User: The target is a PPOX class F420-dependent oxidoreductase from Chloroflexota.

Target sequence: MPNTVIPDTHKDLVEKPYYAVVTTVMPDGQPQSTVVWADYDGEHIRFNTARGRQKDKNLQDNPKVTLVIVDPNNGFHWLEVRGTAEVTEEGGREQIEALSQKYTGQKYYYGYNTRTKPEDETRVVVRINATKVNLH

Starting antibody Fv, numbered sequentially along each chain: VH: EVQLVQSGAEVKKPGESLKISCKGSGYTFTKYKIGWVRQMPGKGLEWMGIINTDTSHIRYSPSFQGQVTISADKSITTAYLQWSSLKASDTAMYYCARADPAYIMDYWGQGTLVTVSS VL: DIVMTQTPLSSPVTLGQPASISCRSSQSVLHMDGDNMLSWLQQRPGQPPRLLIYDGDNRESGVPDRFSGSGAGTDFTLKISRVEAEDVGVYYCMQNLVFPHTFGGGTKVEIK

Model: Every structure and every change in binding described here is computed, not measured.

User: What does Y to D at heavy position 103 do?

Model: Heavy Y103 rests against target D120 and hydrogen-bonds to its backbone. Computed binding goes down sharply. No reliable pose emerges, but the mutation removes the ring and probably puts one negative charge beside another.

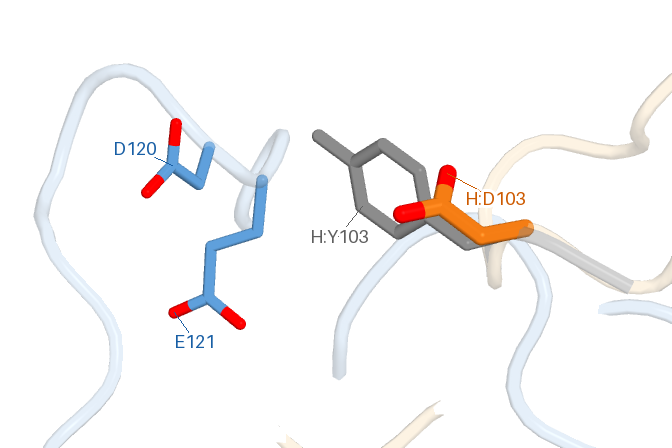
Y to D at heavy 103, with the old side chain gray, the new one orange, and target D120 and E121 blue. In every panel, a dashed line is a polar contact in that particular model; a bond that most other predictions lack is treated as absent in the text.

User: What about D to N at light 35 with M to G at light 37?

Model: Light D35 hydrogen-bonds to the backbone of target Q54, and light M37 lies against target R53. Computed binding falls steeply, and the antibody cannot be placed with confidence. Lost charge or lost packing near the arginine could be responsible.

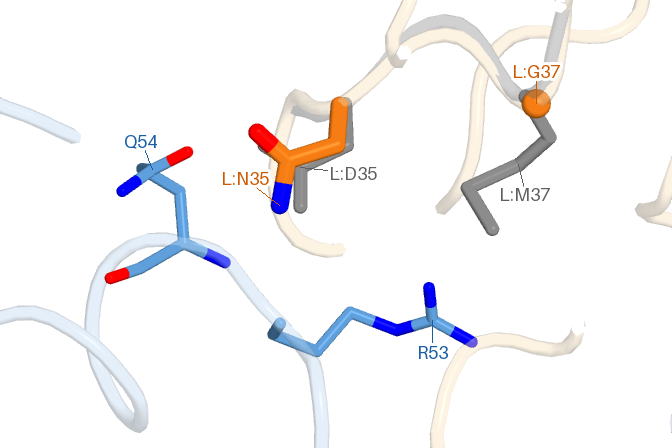
D to N at light 35 and M to G at light 37, overlaid on the earlier pose beside target R53 and Q54.

User: And M to Q at light 37 with F to E at light 99?

Model: Light M37 touches target R53, and light F99 touches target D120. Computed binding goes far down, with no dependable pose. Glutamate may repel target D120, though either mutation could be at fault.

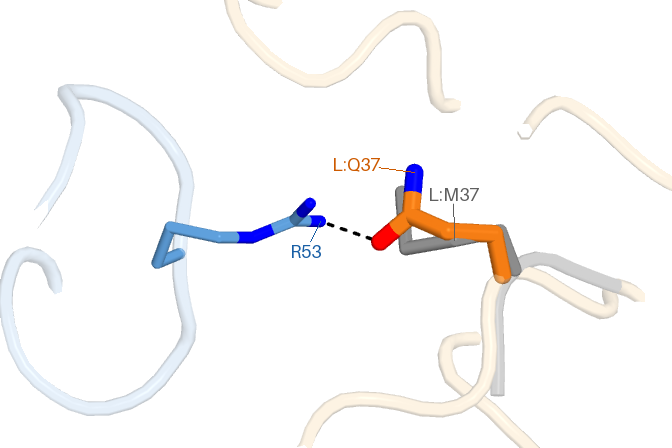
M to Q at light 37, with target R53.

User: How about H to R at heavy 57 with A to P at heavy 102?

Model: Heavy H57 sits against target E119, and heavy A102 against target G52. There is a large drop in computed binding, so the starting design stays. Proline might distort CDR-H3, but the pose is too uncertain to show a cause.

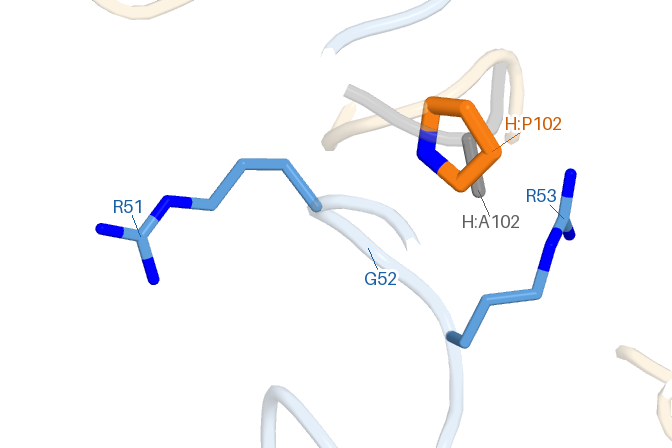
A to P at heavy 102, overlaid on the earlier pose beside target R51, G52 and R53.

User: What happens with H to D at light 31?

Model: Light H31, in CDR-L1, leans on target R53. Computed binding goes up greatly, making this the best design so far. The aspartate forms a salt bridge with that arginine, which likely rewards an opposite charge more than simple contact. Light D31 is carried forward.

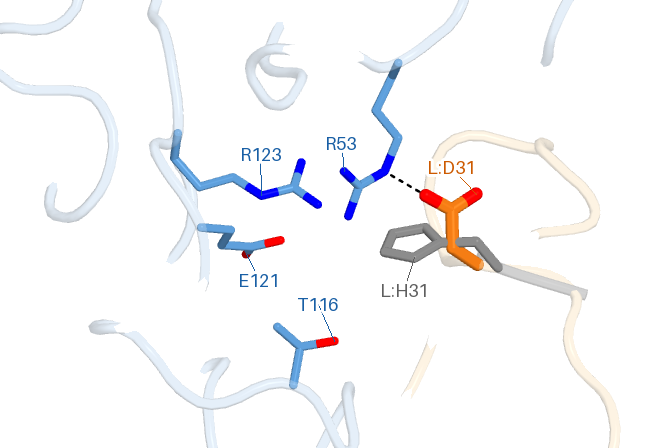
H to D at light 31, with target R53, T116, E121 and R123.

User: What about Y to S at heavy 103 with N to F at light 96?

Model: Heavy Y103 has its packing and backbone hydrogen bond with target D120, while light N96 has no lasting target contact. Computed binding goes down. Neither new residue holds on to the target, so losing the tyrosine's contacts is a plausible cause, though light F96 may contribute.

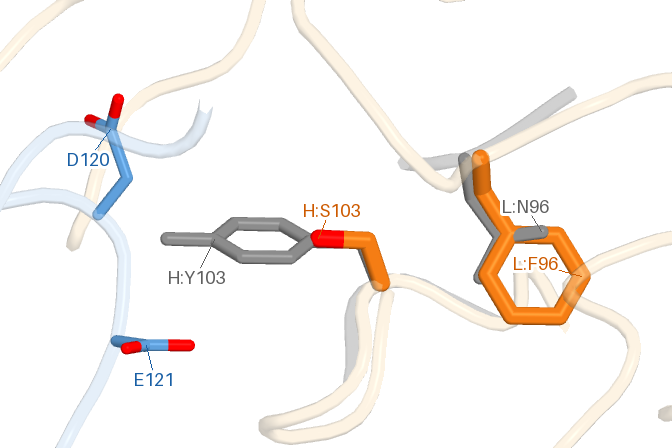
Y to S at heavy 103 and N to F at light 96, with target D120 and E121.

User: And D to Y at light 31 with D to N at light 35?

Model: Light D31 pairs with target R53, while light D35 touches that arginine and bonds to the backbone of target Q54. Computed binding drops heavily. No trustworthy pose results, but both mutations remove negative charge that probably suits this patch.

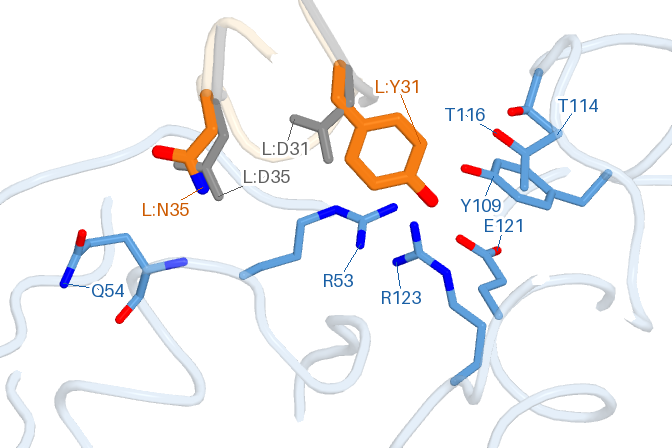
D to Y at light 31 and D to N at light 35, overlaid on the earlier pose with target R53, Q54, Y109, T114, T116, E121 and R123.

User: What does D to S at light 31 do alone?

Model: It replaces the aspartate bridging to target R53. Computed binding goes down a long way. Serine only grazes the arginine, which supports the idea that the salt bridge matters, beyond simply having a smaller residue than histidine.

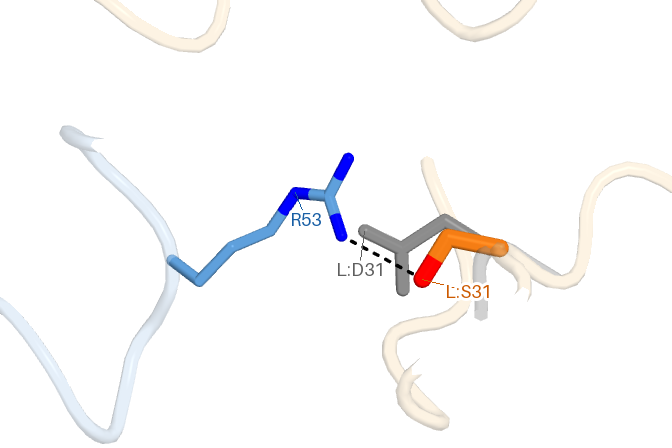
D to S at light 31, with target R53.

User: How about A to T at heavy 102 with N to L at light 58?

Model: Heavy A102 contacts target G52, and light N58 hydrogen-bonds to target Q54. Computed binding declines. Threonine touches target G52 and R53, while leucine meets target M26 and Q54. The added contact may not repay the lost hydrogen bond, or threonine may fit less well.

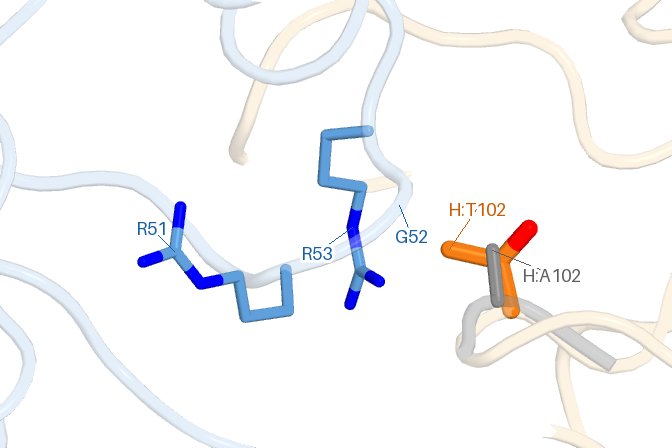
A to T at heavy 102, with target R51, G52 and R53.

User: What about M to F at light 32 with E to A at light 60?

Model: Light M32 lies against target W37 and Y109, and light E60 has no consistent target partner. Computed binding goes up, and both mutations join the best design so far. Phenylalanine keeps those contacts and adds target I96, while light D35 gains packing against target Q54. Light A60 makes no stable contact, so a better-filled hydrophobic patch is the likelier explanation, though this pair cannot separate the effects.

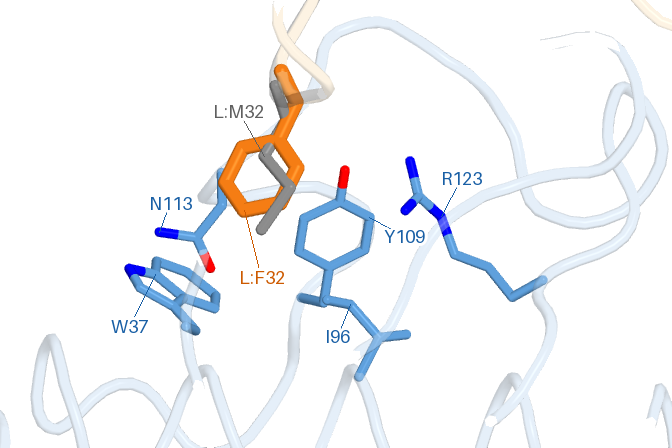
M to F at light 32, with target W37, I96, Y109, N113 and R123.

User: And F to L at light 32?

Model: Light F32 nestles against target W37, I96 and Y109. Computed binding goes down sharply. Leucine keeps target Y109 but trades W37 and I96 for the polar N113 and T114. Hydrophobicity alone seems insufficient here without the ring's size and flat shape.

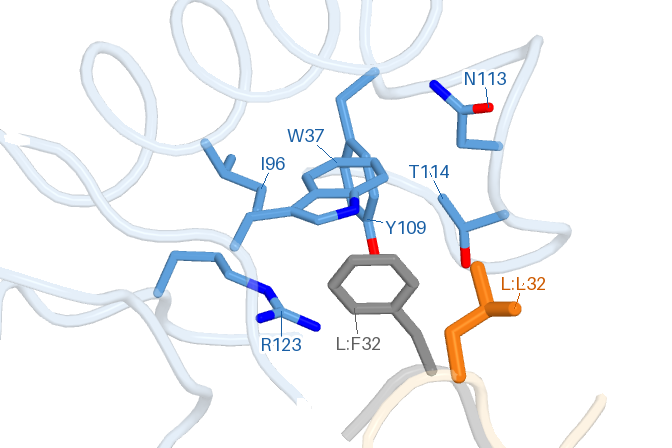
F to L at light 32, with target W37, I96, Y109, N113, T114 and R123.

User: What happens with A to D at heavy 102 and D to Q at light 35?

Model: Heavy A102 meets target G52. Light D35 touches target R53 and Q54, bonding to the latter's backbone. Computed binding falls far, leaving no reliable pose. Aspartate may crowd the alanine's spot, or the longer, neutral glutamine may be a poor substitute.

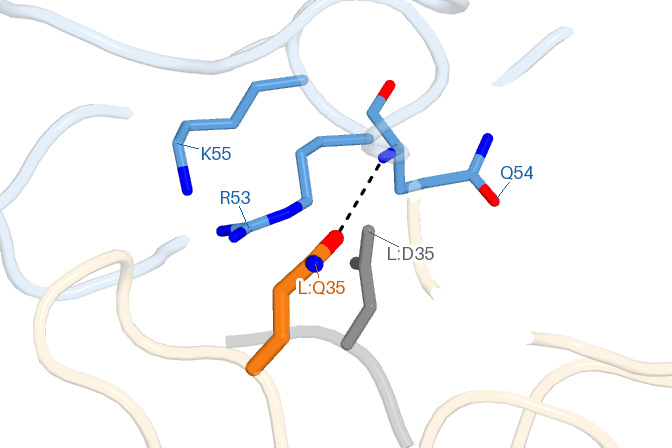
D to Q at light 35, with target R53, Q54 and K55.

User: How about A to G at heavy 102 with F to M at light 32?

Model: Heavy A102 rests on target G52, and light F32 on target W37, I96 and Y109. The loss in computed binding is large. Glycine only brushes target R51 and G52, and methionine swaps target I96 for N113. Light D31 gains packing with target R53, while light D35 loses it with target Q54. A looser fit at either mutated site could explain the drop.

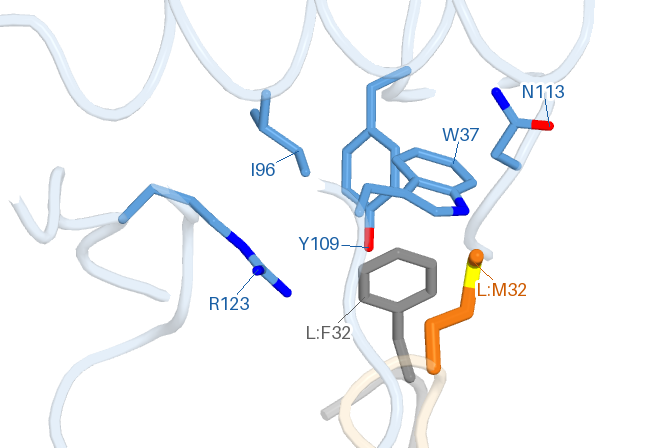
F to M at light 32, with target W37, I96, Y109, N113 and R123.

User: And Y to H at heavy 103 with F to M at light 32?

Model: Heavy Y103 bonds to the backbone of target D120, and light F32 contacts target W37, I96 and Y109. Computed binding goes down steeply. Histidine preserves the hydrogen bond, but methionine retains only target W37, and light D35 loses its packing against target Q54. This again suggests that the phenylalanine matters, without clearing the histidine.

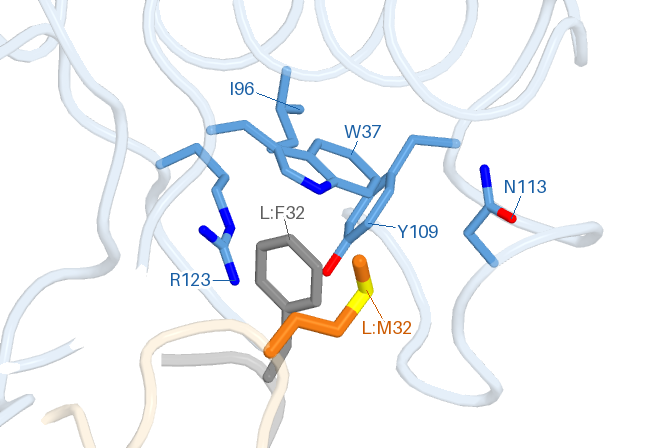
F to M at light 32, beside target W37, I96, Y109, N113 and R123.

User: What about R to N at heavy 59 with M to D at light 37?

Model: Heavy R59 forms salt bridges with target E119 and D120, and light M37 lies against target R53. Computed binding goes up, and both mutations are kept. Heavy N59 hydrogen-bonds to target D120. Light D37 forms a salt bridge with target R53, which light D31 now also presses against. The new charge pair may outweigh those lost. Asparagine may also ease repulsion from target K117, which is near heavy R59 in the starting design. Neither mutation can take sole credit.

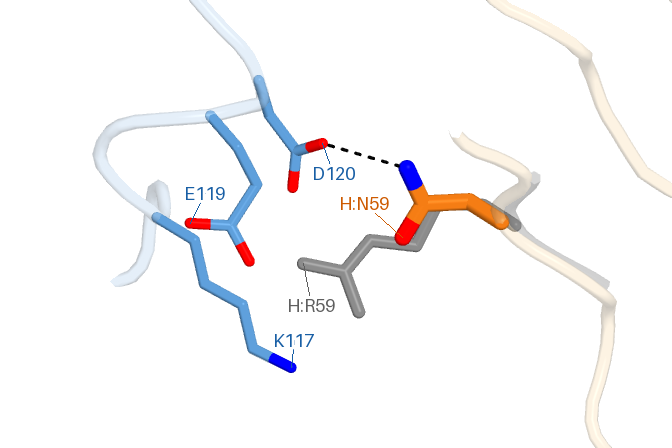
R to N at heavy 59, with target K117, E119 and D120.

User: Which design is best overall, and what does this target want?

Model: The best design is: VH: EVQLVQSGAEVKKPGESLKISCKGSGYTFTKYKIGWVRQMPGKGLEWMGIINTDTSHINYSPSFQGQVTISADKSITTAYLQWSSLKASDTAMYYCARADPAYIMDYWGQGTLVTVSS VL: DIVMTQTPLSSPVTLGQPASISCRSSQSVLDFDGDNDLSWLQQRPGQPPRLLIYDGDNRASGVPDRFSGSGAGTDFTLKISRVEAEDVGVYYCMQNLVFPHTFGGGTKVEIK

It carries heavy N59 and light D31, F32, D37 and A60. Its computed binding is far above the start's, and its interface is predicted with confidence.

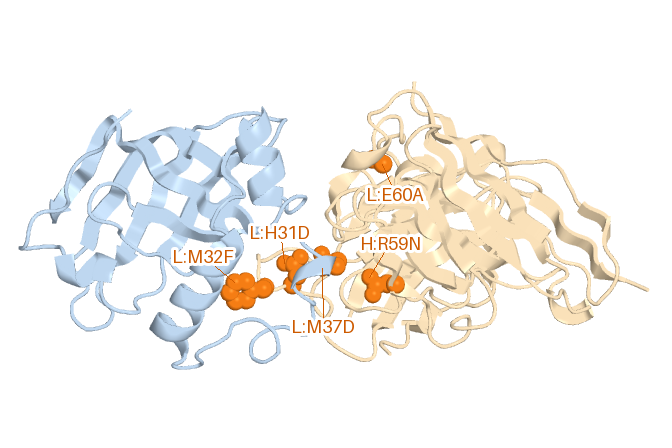
The final complex, with the target pale blue, the binder pale orange and the mutated side chains as orange spheres.

The predictions favor an acidic CDR-L1 around target R53. Aspartates at light 31, 33 and 37 form salt bridges with it, with the clearest evidence at 31, while light D35 holds the backbone of target Q54. They also favor phenylalanine at light 32 against target W37, I96 and Y109, and tyrosine at heavy 103 against target D120.

Paired mutations give more tentative support to a small alanine at heavy 102, hydrogen-bonding asparagines at heavy 59 and light 58, and an aromatic ring at light 99. The predictions argue against neutralizing light 31 or 35, replacing the light 32 ring with a flexible or branched chain, and placing acids beside target D120.